The target was V-type proton ATPase subunit C from core chlorophytes.

Target sequence: MVYWLVSLQLHNKRKDAVWELLQERTSASMLCTNFKLDIPGLRVGTLDSLMALSDELSKSSTMIEAVLAKVKRQVNESGGAKAMAALTVEGVSTDLYVQRFHWDDAKFPTRRLLKDMVDKITELVSRIDDDLKVKVSELNNLKSQMSQVTRKAQGSLAVRDVATVVKPHHIIDTEHLATVFVVVSKFALRDWEDSYTKMANFVVPRSSTTVAEDNDYALVTVVLFKRVIDDFKAAARTKGYQVREYNPPAEGAELSLAQIEQLKHDMEQKKTDVEQWCKTAYSEVFSCYMHMLVVQLFVESILRYGLPPNFQAAVVRPQDKAEGRLRAELEATFGSGKTHYWRDDGSSLGAGLVGDAELHPYVSLTVNMDLAAGYA

Starting minibinder sequence: SSSSLIRDLRALAQLQLDRNPDSEAAREMLEMLRRGEADNMSEEEIEKLFEEFIEALMEEERRER

All structures here were modelled, so every effect on binding is a prediction rather than a measurement.

## Candidate 1: R19K/E47Y/R65F

These substitutions fell in the binder's helix 1, helix 3 and terminal loop, respectively. The starting design could not be placed reliably on the target, so the old residues had no assignable contacts. The predicted consequence was roughly preserved binding, and the starting design remained the parent sequence.

K19 hydrogen-bonded to the backbone of target R206, Y47 lay against target F202, F225 and R227, and F65 found no steady partner. These contacts did not explain the absence of a gain.

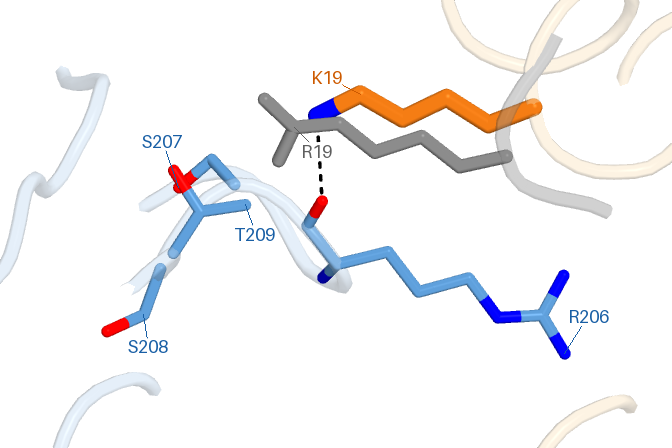
R19K beside target R206, S207, S208 and T209, with the old side chain gray, the new one orange and target residues blue. Only one of the repeated predictions is pictured each time, with dashes for its possible hydrogen bonds; only those that persist from model to model count as bonds in the text.

## Candidate 2: L12K

A helix 1 leucine, with no established contacts, became lysine. On a quick pass, L12K seemed to hurt predicted binding, and it was dropped. The binder's placement stayed uncertain, leaving no contacts to explain the result, though a charge may have been unwelcome at a hydrophobic position.

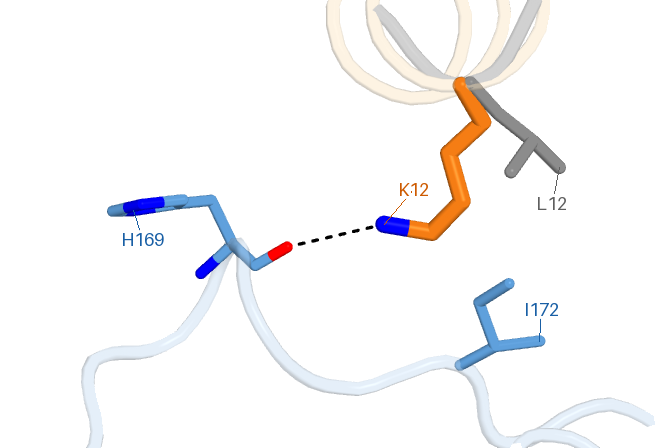
L12K near target H169 and I172, with the old binder laid onto the new pose.

## Candidate 3: D8L

Leucine replaced a helix 1 aspartate whose partners were likewise unknown. In modelled binding, the D8L variant underperformed the parent sequence and was set aside. Again no dependable pose emerged. One possibility is that the position needed a hydrogen-bond acceptor, which leucine's side chain lacks.

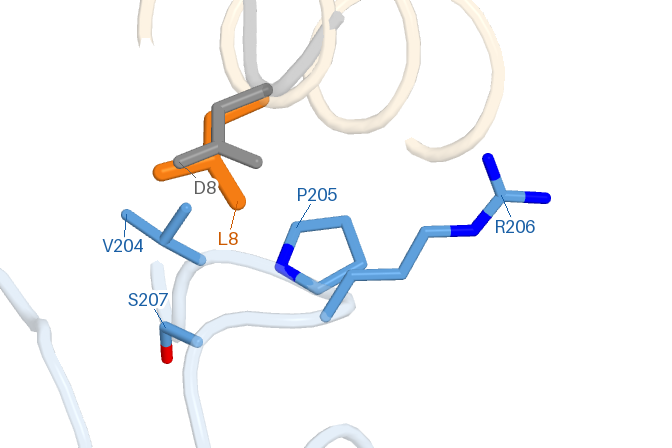
D8L near target V204, P205, R206 and S207, with the old binder laid onto the new pose.

## Candidate 4: L15F

Another helix 1 leucine without defined contacts became phenylalanine. The computed consequence was strengthened binding, and L15F entered the parent sequence.

The binder now adopted a defined pose, with F15 against target I172, S207 and V223. The broad aromatic ring probably covered this largely nonpolar patch better than leucine could.

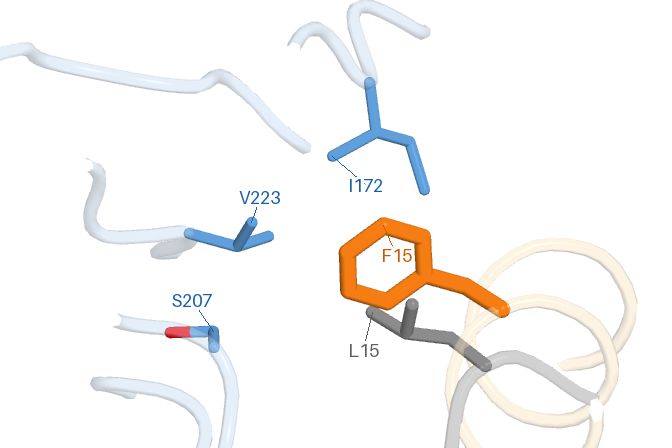
L15F with target I172, S207 and V223.

## Candidate 5: L5G/F50Y/E61K

In helix 1, L5 had rested on target H176 and F225. In helix 3, F50 had touched target L177, F202 and F225, and E61 had touched target R206. At first look, the trio seemed to hurt predicted binding, and it was discarded.

The pose became unreliable. Glycine removes packing surface and destabilizes helices, tyrosine could have buried a hydroxyl among nonpolar groups, and lysine could have repelled the arginine. None could be singled out as the cause.

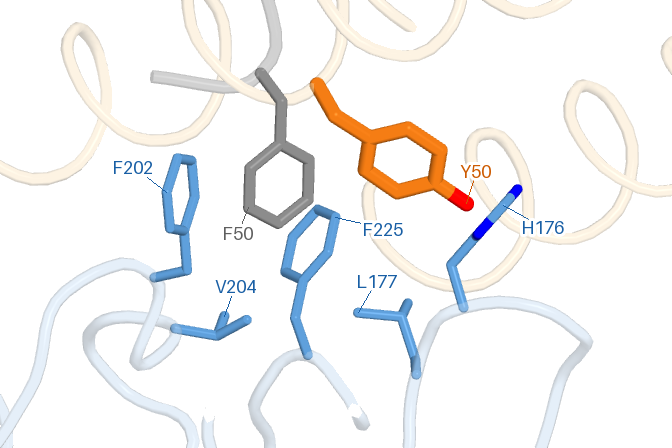
F50Y with target H176, L177, F202, V204 and F225.

## Candidate 6: E47M

Methionine replaced a helix 3 glutamate that had formed a salt bridge with target R227. The E47M variant's predicted binding outperformed that of the parent sequence, and the substitution was kept.

M47 settled against target F202 and F225. Covering these rings with a flexible, nonpolar side chain was probably worth more than the salt bridge. Tyrosine had also reached them in candidate 1 without a net gain, but alongside other substitutions and in a different parent sequence.

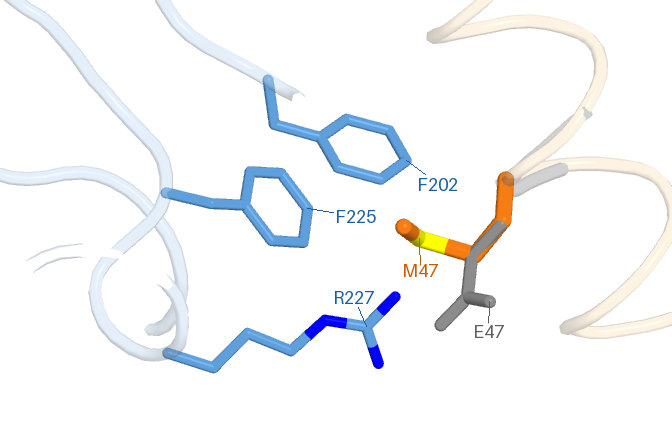
E47M with target F202, F225 and R227.

## Candidate 7: I54H

The helix 3 isoleucine lying against target F202 and P205 became histidine. The modelled consequence was weakened binding, so the parent sequence stood.

H54 still touched target F202 and hydrogen-bonded to the backbone of V203, but left P205. Elsewhere, binder S4 met target E175, while binder F15 and E61 lost target V223 and R206, respectively. In this setting, the new contacts apparently did not repay the lost packing.

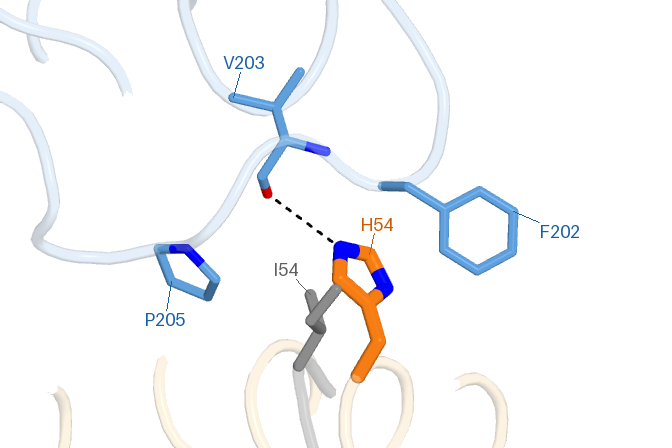
I54H with target F202, V203 and P205.

## Candidate 8: F15A

Alanine replaced the helix 1 phenylalanine that covered target I172, S207 and V223. On a quick pass, F15A seemed to hurt computed binding, and F15 stayed.

A15 made no lasting target contact, although binder R19 gained a hydrogen bond to the backbone of target R206. A methyl group was presumably too short to reach the patch, consistent with phenylalanine's earlier advantage over leucine.

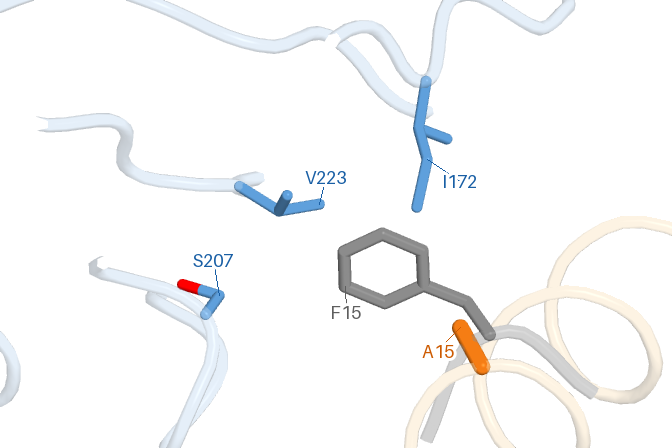
F15A with target I172, S207 and V223.

## Candidate 9: L12F

The helix 1 leucine touching target V204 became phenylalanine. In predicted binding, the L12F variant fell far below the parent sequence and was rejected.

The binder no longer had a trustworthy placement. Since lysine had also fared poorly here, the position probably needed a nonpolar side chain of moderate size, with little room for a rigid ring.

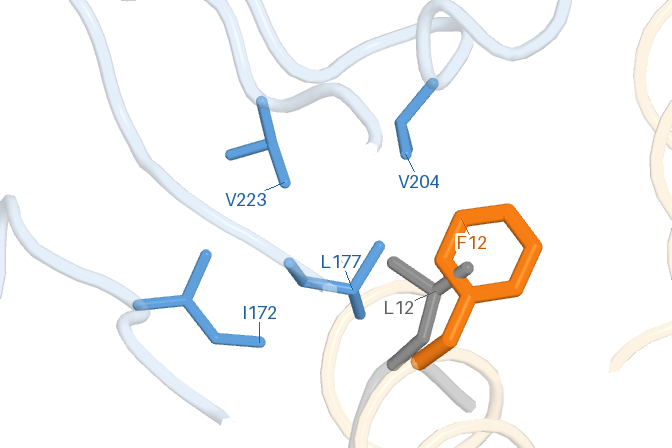
L12F with target I172, L177, V204 and V223.

## Candidate 10: E60N

Asparagine replaced a helix 3 glutamate that had only grazed target R206. The predicted consequence was weakened binding, and E60 was retained.

N60 had no consistent target partner. Binder Q16 gained contact with target V204, while binder E61 lost its contact with target R206. Removing a negative charge near the arginine may have mattered, as may asparagine's lower helix propensity.

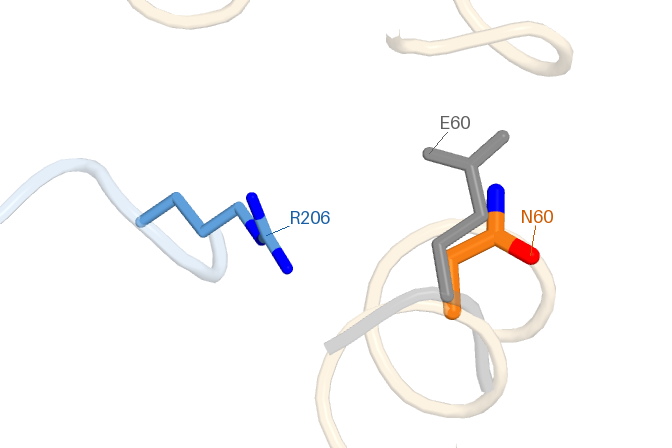
E60N with target R206.

## Candidate 11: E61A

The next glutamate in helix 3, which leaned on target R206, became alanine. At first look, E61A seemed neutral for modelled binding, and the parent sequence was unchanged.

A61 still touched target R206, suggesting that this contact required neither glutamate's charge nor its length.

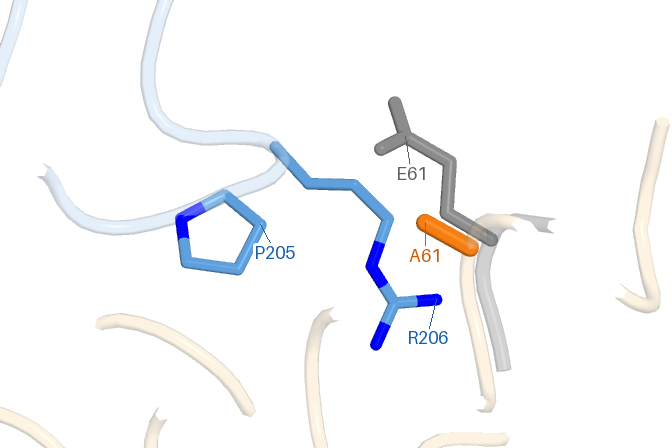
E61A with target P205 and R206.

## Candidate 12: D8Y

Tyrosine replaced D8 in helix 1. The aspartate had hydrogen-bonded to target T174 and the backbone of H176, while nestling against T174, H176 and L177. The D8Y variant underperformed the parent sequence by a wide margin in computed binding and was dropped.

No reliable pose remained. Together with D8L, this suggested that the target loop called for a compact hydrogen-bond acceptor, a role that neither larger replacement could fill.

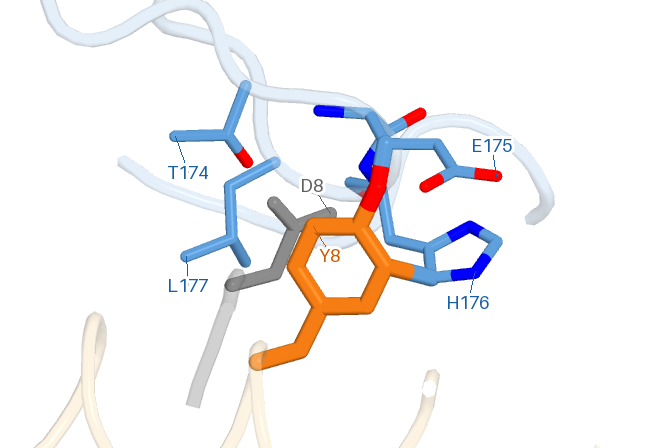
D8Y with target T174, E175, H176 and L177.

## Candidate 13: A11V

Valine replaced a helix 1 alanine that had just brushed target I172 and T174. The predicted consequence was strengthened binding, and A11V was carried forward.

V11 made fuller contact with target T174. Its added methyl groups probably filled a small gap beside the threonine.

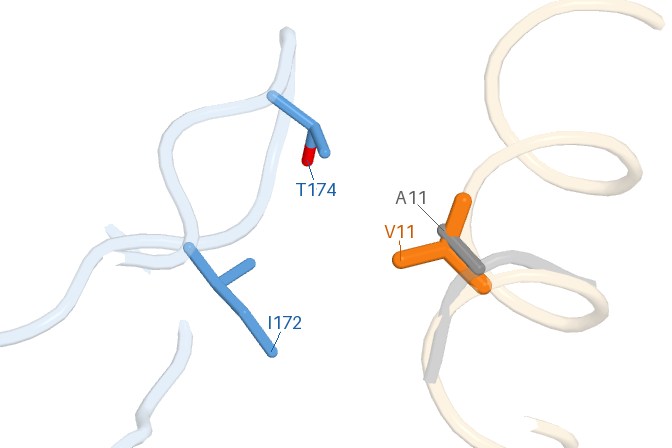
A11V with target I172 and T174.

## Candidate 14: L9I/I54H/E61Y

L9 in helix 1 had lacked a steady target contact. In helix 3, I54 had touched target F202 and P205, and E61 had touched target R206. On a quick pass, the combination seemed to help predicted binding, and all three substitutions joined the parent sequence.

I9 remained without a partner, H54 lay against target F202, V203 and F225, and Y61 spanned target T197, P205 and R206. Binder V11 and F15 picked up target I172 and V204, respectively. Binder D8 gained a hydrogen bond to target H176 but stopped packing against H176 and L177, and binder S4 lost its hydrogen bond to H176.

I54H alone had weakened predicted binding in an earlier parent sequence, so either its effect depended on context or its companions outweighed it. Tyrosine's wider reach was a plausible contributor, but no candidate isolated it.

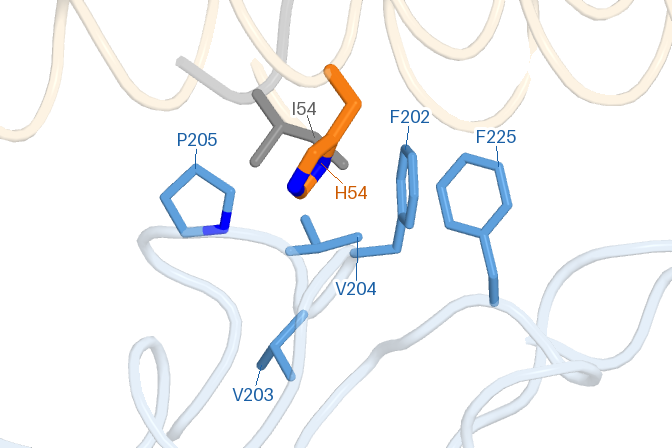
I54H with target F202, V203, V204, P205 and F225.

## Candidate 15: L57I

The helix 3 leucine resting on target P205 became isoleucine. The L57I variant's modelled binding roughly paralleled that of the parent sequence, so L57 stayed.

I57 kept the proline contact, and binder R19 came to rest on target R206. The two isomers probably offered the proline much the same nonpolar surface.

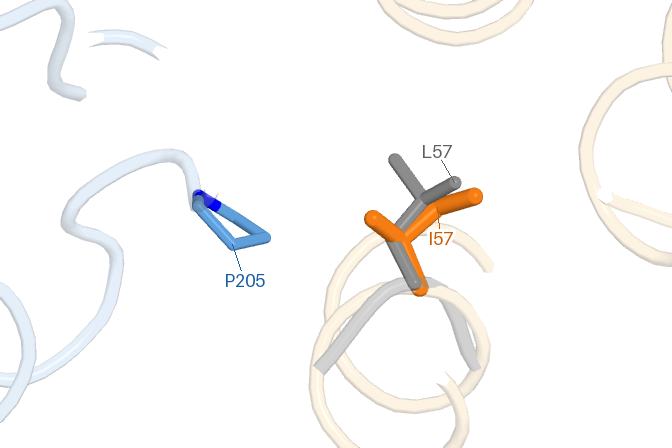
L57I with target P205.

## The resulting design

The best design was candidate 14, which carried L9I/A11V/L15F/E47M/I54H/E61Y. It had a confidently modelled interface and was predicted to bind far better than the start.

Final sequence: SSSSLIRDIRVLAQFQLDRNPDSEAAREMLEMLRRGEADNMSEEEIMKLFEEFHEALMEEYRRER

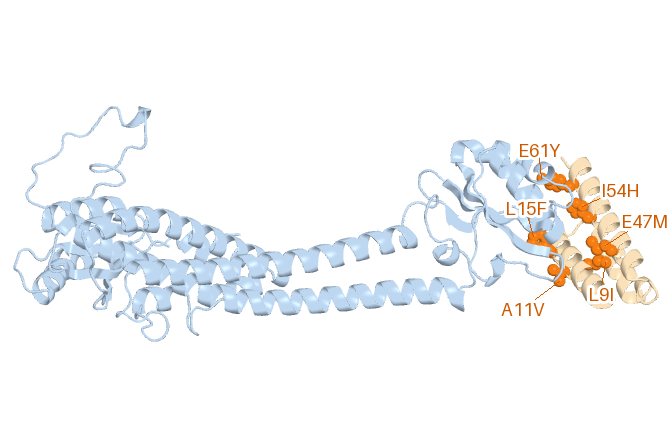
The final complex, with the target pale blue, the binder pale orange and side chains that differ from the start as orange spheres.

On binder helix 1, the predictions favored a compact polar anchor followed by carefully sized nonpolar side chains. D8 supplied hydrogen bonds to target T174 and H176. A small branched residue suited position 11 beside target I172 and T174, leucine suited position 12 against target V204, and an aromatic ring suited position 15 over target I172, V204, S207 and V223.

On helix 3, they favored covering target F202, P205 and F225. Flexible, nonpolar M47 and aromatic F50 both met F225, and either leucine or isoleucine served at position 57 against P205. The rings of H54 and Y61 extended this surface, though they were favored only within a combination. Binder E51, E64 and R65 formed salt bridges with target R227, R206 and D194, respectively, but none was tested alone.

The predictions argued against large uncharged residues at binder position 8, lysine or phenylalanine at 12, truncation at 15, asparagine at 60, I54H by itself and the combination L5G/F50Y/E61K. Overall, they favored adding nonpolar surface where the target appeared to have room, while preserving the hydrogen bonds from D8.